The target was the bacterial protein uS11, a component of the small ribosomal subunit. The site on it combined a helical face, bearing both greasy and positively charged side chains, with neighboring strands and loops.

Target sequence: MKSKDKVKKKQAIPSFAIVSIVAGFNNTLITIAGSDGRVICRGSTGVVGFKGARRSTPYAASIAADKVGKDAYALGVREVAVKLKGPGQGRISAVKSLRSAGLKISSITDVTPIPHNGCRPRKRRRG

The starting binder was an antibody Fv, numbered here sequentially along each chain: VH: EVQLQQSGAELVKPGASVKLSCTASGFTFTSYYMHWVKQRPEQGLEWIGRIFPGNGDTRYDPKFQGKATITADTSSNSAYLQVSSLTSEDTAVYYCARSDRILGKLDYWGQGTSVTVSS VL: DIQMTQTTSSLSASLGDRVTISCRASQDIDEALNWYQQKPDGTVKLLIYYTDILQSGVPSRFSGSGSGTDYSLTISNLEQEDVATYFCQQWYSDPWTFGGGTKLEIK

Co-folded model of the target and the binder:
Amino acid sequence: MKSKDKVKKKQAIPSFAIVSIVAGFNNTLITIAGSDGRVICRGSTGVVGFKGARRSTPYAASIAADKVGKDAYALGVREVAVKLKGPGQGRISAVKSLRSAGLKISSITDVTPIPHNGCRPRKRRRG
Amino acid sequence: EVQLQQSGAELVKPGASVKLSCTASGFTFTSYYMHWVKQRPEQGLEWIGRIFPGNGDTRYDPKFQGKATITADTSSNSAYLQVSSLTSEDTAVYYCARSDRILGKLDYWGQGTSVTVSS
Amino acid sequence: DIQMTQTTSSLSASLGDRVTISCRASQDIDEALNWYQQKPDGTVKLLIYYTDILQSGVPSRFSGSGSGTDYSLTISNLEQEDVATYFCQQWYSDPWTFGGGTKLEIK
């Protein structure tokens, strides 16, 4: 059975969102999404014009995060929980830029995968 | 539940060494930094240094280089602080605390170990 | 080394009051600043990290602010359990350093 709502609903942009910052060795990726997982805006150091090794610098991360943060603020986002992933130098610079764009940060969580200590080799080595 | 359980109080003579322990439970020991912090009577907190048990890397405040040695034993989930050549200035409470790899937050602390250096 | 200064070493206030504890860094620390509470029994816990982010389980009457070299911790609606010494700490660079502490007492 299927019911279709004929009245167009306004898509409300939530005032609270989740920011994912993935700071790799070669790029910093920033995604802002609602609690339901719907992406509100995203950006990266590559998209804002940095190339090569400069894409992983704190400065490049700050520029990318400033743009994404301001875009989210303009759409109605006011408060964010931040998830950080990866070893890149741009992690903290990106967070600072989100704050400067006017977003209140309610938490910062490191979601970087735990090293596989329990996956030690037990087999003979071939060389 | 994250817990850091520290060894008991020590009364030691000048010139000796002491080794303090901090046993961790409730989290993956090799995934967090372990720190040591000194607090003398009527004084603030002094960061001594840290170890990452996952790879053994250490970092010290230069003031404690040669004075303090931080080690970890992943089989017992324990971090250790050895303080050598004890003087009255080493009389203090010593705390262990953990931090994540990204932020400088010391989110769980041990109960502290009192060390008294007297002749 | 970055020096952290809490010029007020002790503070006395009444239940229900709002108090502000100041912390000054000897250089810009880029908001890499945390606050800790040490109870009279010696127990230490994290209150605020990265200038203004509340640690999980900490009452919302605690808040932090600041930038550059000047930072503060505000406690609103003081309760008896807030009797403690409060320390700021920078993690901008090694060695990590703490302020001298501000002891809060209730009248």

At the start, heavy-chain I102 and L103 in CDR-H3 lay against target L84, R91, I92, I108 and D110. Light-chain Y49, Y50 and I53 covered target I92, V95, R99, I105 and I108, while light-chain D30 formed a salt bridge with target K96, and light-chain E31 and D52 did so with target R99.

All structures and binding outcomes described here came from computation, not experiment. Each mutant was compared with the parent, meaning the best design up to that point.

## Mutant 1

With light-chain E31Y and I53Y, computed binding went down sharply. In the parent, E31 paired with target R99, and I53 rested on target I105 and I108. The mutant had no reliable pose, so lost charge pairing and crowding by tyrosine were only possible explanations.

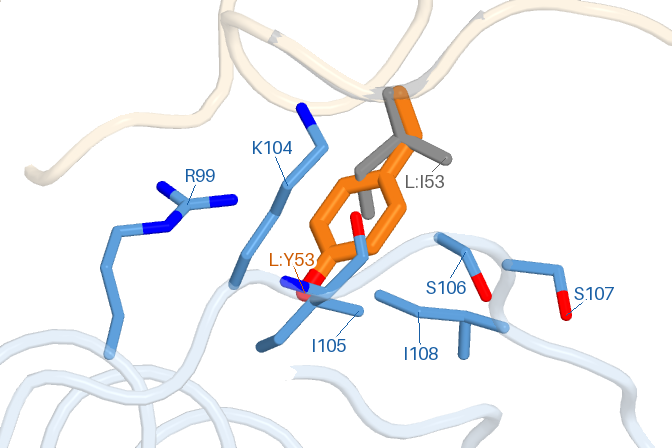
Light-chain I53Y overlaid on the parent's pose near target R99, I105 and I108, with the old side chain gray, the new one orange and target residues blue. In every panel, a dashed line is a polar contact in that particular model; the text counts only contacts that most of the models share.

## Mutant 2

Heavy-chain T30W and D100K gave a mutant predicted to bind better, and it became the parent. Neither old residue had a steady contact, whereas W30 grazed target I114 and P115, and K100 grazed target D110. Greater reach and replacing a negative charge near D110 could both have helped.

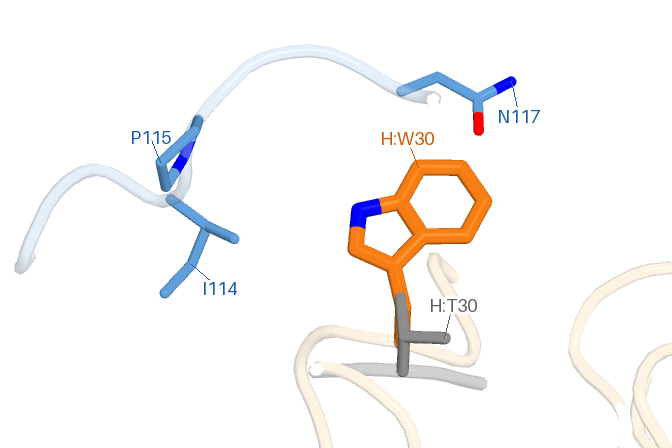
Heavy-chain T30W beside target I114, P115 and N117.

## Mutant 3

After heavy-chain S31G and light-chain Y92K, computed binding went up, and both swaps were kept. Glycine touched target I114 less than serine had, but the pose shifted: heavy-chain T28 settled on I114, and heavy-chain W30 hydrogen-bonded to the backbone of target P115. Removing a side chain may have let CDR-H1 fit this loop. Neither residue at light-chain 92 made steady contact.

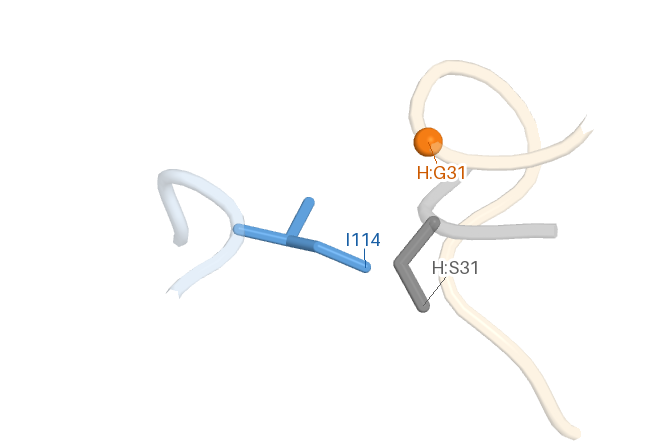
Heavy-chain S31G beside target I114.

## Mutant 4

The mutant with light-chain D30A, E31Q and I53W was predicted to bind far worse. It removed acids that had paired with target K96 and R99, and put a large ring where isoleucine had met target I105 and I108. No dependable pose emerged to separate these effects.

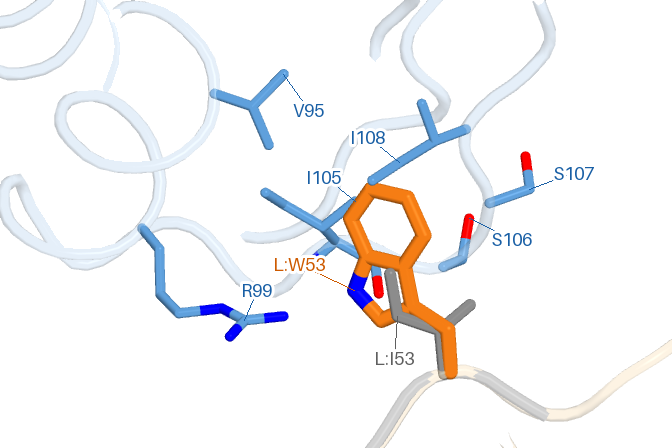
Light-chain I53W overlaid on the parent's pose near target V95, R99, I105 and I108.

## Mutant 5

Heavy-chain T28I and N55S left computed binding about the same, so the parent stayed. Isoleucine lay against target I114 as threonine had, and serine gave up only a faint contact with target R122.

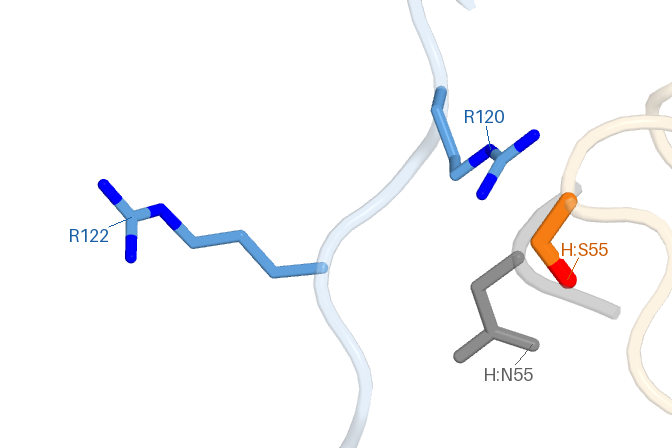
Heavy-chain N55S near target R120 and R122.

## Mutant 6

Combining heavy-chain G31N with light-chain A32Y sent computed binding down. Tyrosine added packing on target I92, and asparagine brushed target I114 as glycine had, but heavy-chain W30 lost its hydrogen bond to target P115. The added packing may not have offset a disturbed CDR-H1.

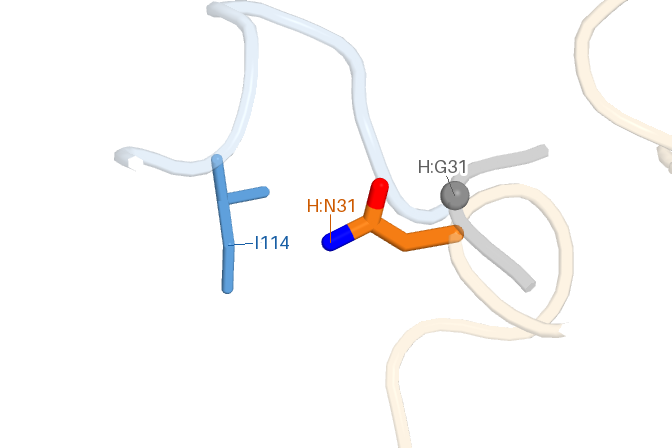
Heavy-chain G31N beside target I114.

## Mutant 7

Heavy-chain R101Y and K105R together were predicted to bind much worse. R101 had sat near the like charge of target R91, while tyrosine only skimmed R91 and target D110. R105 turned lysine's faint contact with target I108 into a backbone hydrogen bond. The pose shifted, but these apparently favorable changes did not explain the drop.

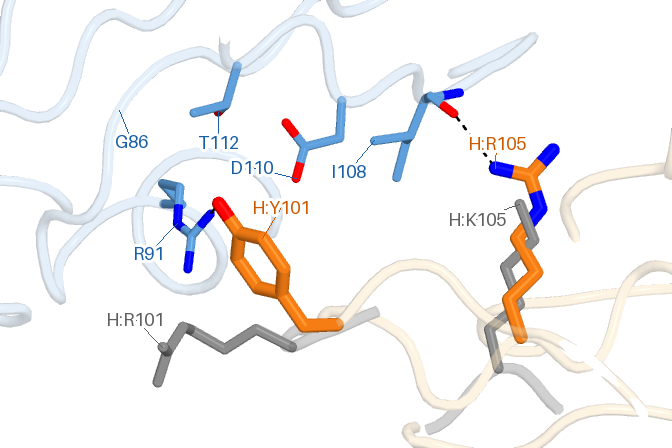
Heavy-chain R101Y and K105R with target R91, I108 and D110.

## Mutant 8

For light-chain Y49V and D52K, computed binding went down steeply. Valine lost both the tyrosine's packing on target I108 and its hydrogen bond to that residue's backbone, and light-chain Y50 also left I108. K52 still lay against target R99, but a salt bridge had become a meeting of like charges. Either swap could have been costly.

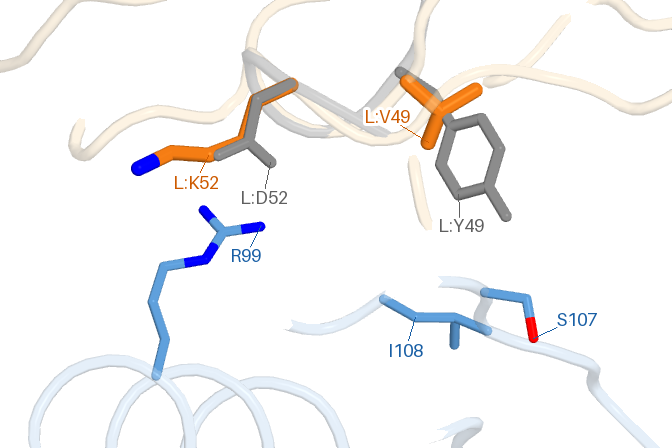
Light-chain D52K and Y49V with target R99, S107 and I108.

## Mutant 9

Heavy-chain L103T with light-chain Y49N and Y50W was predicted to bind worse. T103 kept target I108 but traded I92 for D110, and N49 lost hold of I108. In a shifted pose, W50 spread onto target L84 and I92, and heavy-chain I102 reached target K85, G86 and P87. Broader contact seemingly did not replace the original fit.

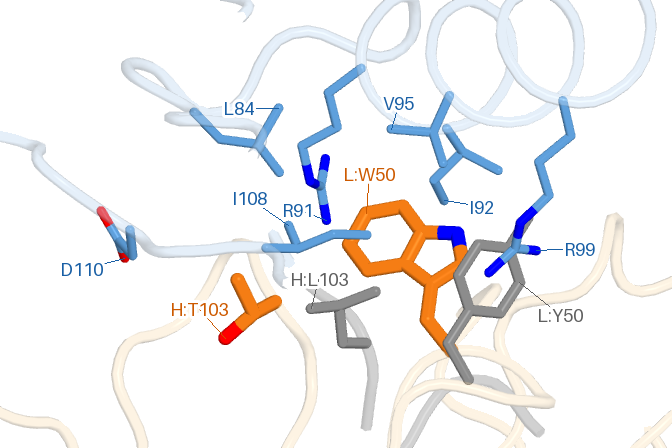
Light-chain Y50W and heavy-chain L103T with target L84, I92, V95, R99, I108 and D110.

## Mutant 10

With heavy-chain W30T and M34S plus light-chain D30E, computed binding barely moved, and the parent was retained. The pose shifted, T30 lacked the hydrogen bond to target P115, and E30 only grazed target K96 where aspartate had formed a salt bridge. Heavy-chain position 34 made no steady contact either way. Neither lost bond appeared indispensable.

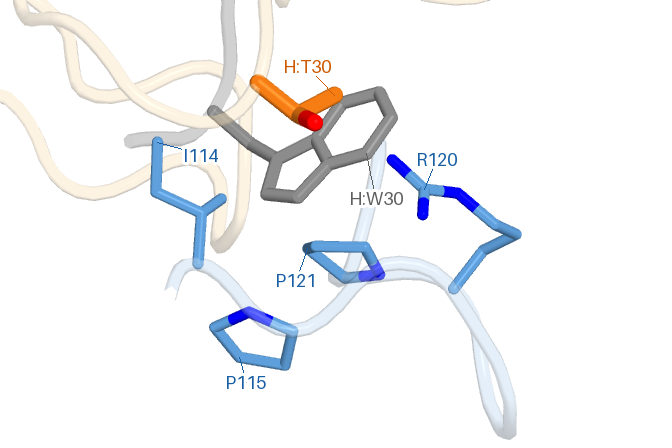
Heavy-chain W30T near target I114, P115, R120 and P121.

## Mutant 11

Heavy-chain G31S, Y32N and R101K brought computed binding down. Positions 31 and 32 lost their light contacts with target I114, and heavy-chain W30 its bond to target P115, suggesting that CDR-H1 had loosened. K101 no longer approached target R91, but any relief of repulsion was apparently insufficient.

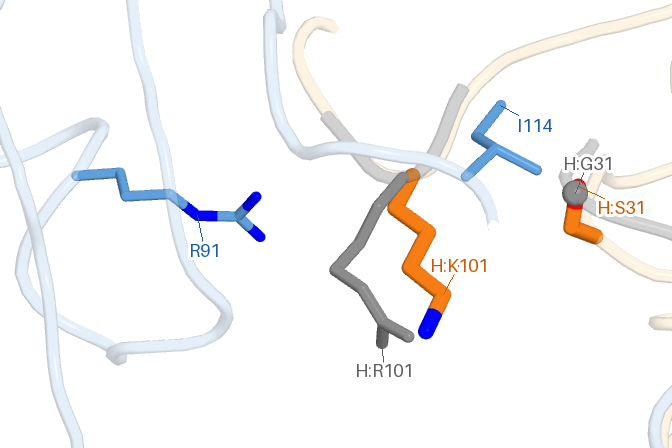
Heavy-chain R101K and G31S with target R91 and I114.

## Mutant 12

Pairing heavy-chain R101Y with light-chain I53Y gave a mutant predicted to bind far worse. The old side chains had sat by target R91 and on target I105 and I108, respectively; the new ones could not be placed reliably. Both swaps had appeared in earlier steep drops, so either remained suspect.

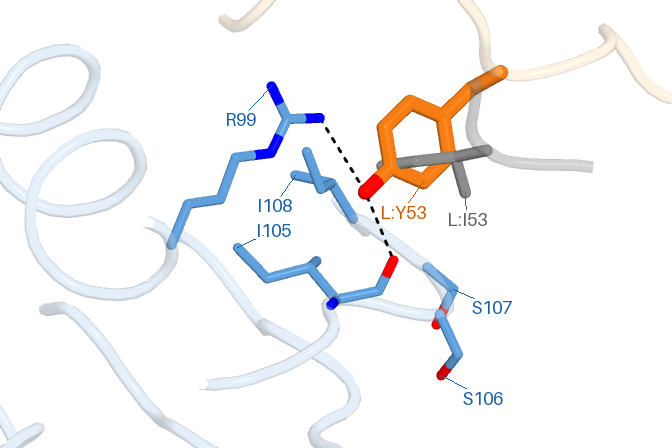
Light-chain I53Y near target R99, I105 and I108.

## Mutant 13

When heavy-chain G54L joined light-chain I53L, computed binding went down a long way. L54 lost glycine's faint contacts with target P121 and R122. L53 still packed on target I105 and I108, but light-chain Y50 lost its packing on target V95 and its backbone hydrogen bond with target R99. Isoleucine's branching may have helped position Y50, although G54L could also have been responsible.

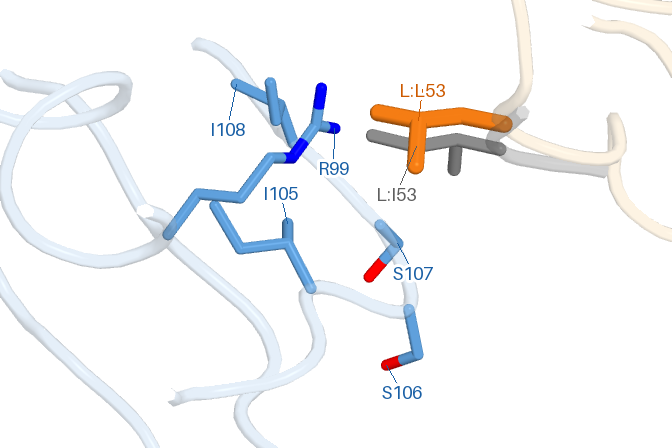
Light-chain I53L near target R99, I105 and I108.

## Mutant 14

Heavy-chain T28I and K105R with light-chain P95V were predicted to bind better, and this mutant became the parent. I28 extended threonine's packing on target I114 to H116. R105, longer than lysine, hydrogen-bonded to the backbone of target I108, while light-chain position 95 stayed out of steady contact. No swap earned sole credit, but the result pointed toward R101Y as the liability in mutant 7.

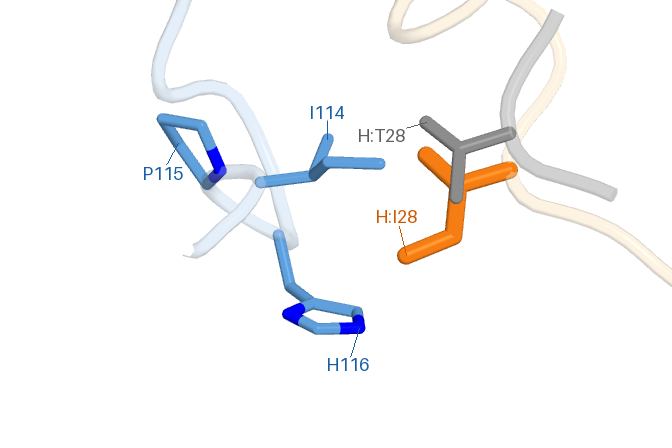
Heavy-chain T28I with target I114, P115 and H116.

## Mutant 15

With heavy-chain I28Y and light-chain Y49Q, computed binding went down. Y28 kept target I114 and traded H116 for a hydrogen bond to N117. Q49 packed on target I108 without tyrosine's hydrogen bond. As the pose shifted, heavy-chain R101 gained bonds to target D110 and P113, but heavy-chain W30, Y32 and L103 lost target P115, I114 and I92, respectively. These losses presumably outweighed the new polar contacts.

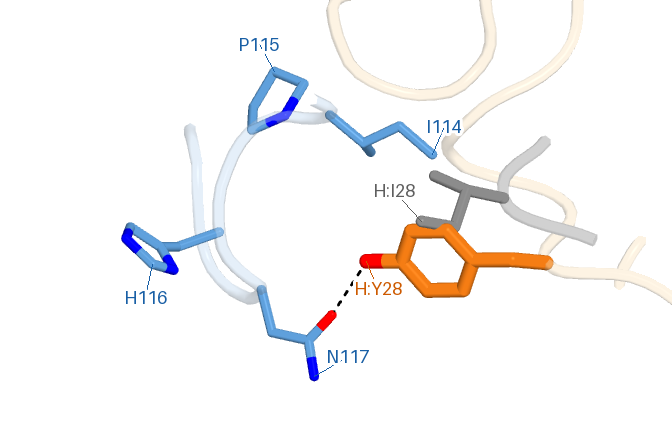
Heavy-chain I28Y with target I114, H116 and N117.

## Mutant 16

The heavy-chain I28L and G31A mutant was predicted to bind worse. Leucine lost isoleucine's packing on target I114 and H116. Alanine pressed on I114 more than glycine had, but heavy-chain Y32 left it, and heavy-chain W30 lost its bond to target P115. Even small changes of shape seemed to unsettle CDR-H1.

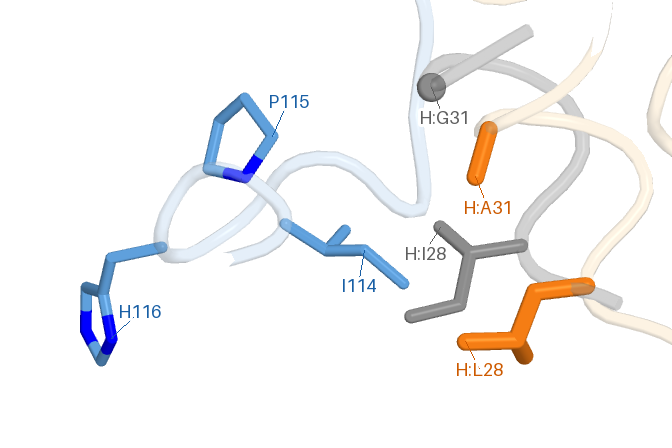
Heavy-chain I28L and G31A with target I114, P115 and H116.

## The final design

Mutant 14 was the best overall and was predicted to bind far better than the start, with a confidently modelled interface. It carried heavy-chain T28I, T30W, S31G, D100K and K105R, and light-chain Y92K and P95V.

Final sequence: VH: EVQLQQSGAELVKPGASVKLSCTASGFIFWGYYMHWVKQRPEQGLEWIGRIFPGNGDTRYDPKFQGKATITADTSSNSAYLQVSSLTSEDTAVYYCARSKRILGRLDYWGQGTSVTVSS VL: DIQMTQTTSSLSASLGDRVTISCRASQDIDEALNWYQQKPDGTVKLLIYYTDILQSGVPSRFSGSGSGTDYSLTISNLEQEDVATYFCQQWKSDVWTFGGGTKLEIK

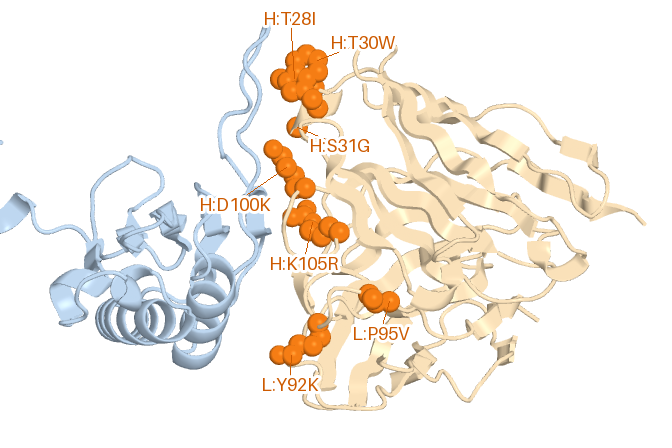
The whole final complex, with the target pale blue, the binder pale orange and side chains that differ from the start as orange spheres.

## What this target wanted

The predictions favored hydrophobic cover for target L84, I92, V95, I105 and I108, supplied by heavy-chain I102 and L103 and light-chain Y49, Y50 and I53. Light-chain Y49 and heavy-chain R105 added hydrogen bonds to the I108 backbone. They also favored complementary charges: acids at light-chain 31 and 52 for target R99, less strictly light-chain D30 for K96, and heavy-chain K100 beside D110. At the target's I114 to H116 loop, the preferred heavy-chain arrangement was branched I28, aromatic Y32 and side-chain-free G31, with W30 useful but apparently replaceable.

The predictions argued against replacing light-chain Y49 or I53, removing the acids facing target R99, changing heavy-chain R101, especially to tyrosine, or restoring a side chain at heavy-chain 31. Because swaps always came in groups, each of these preferences remained an inference.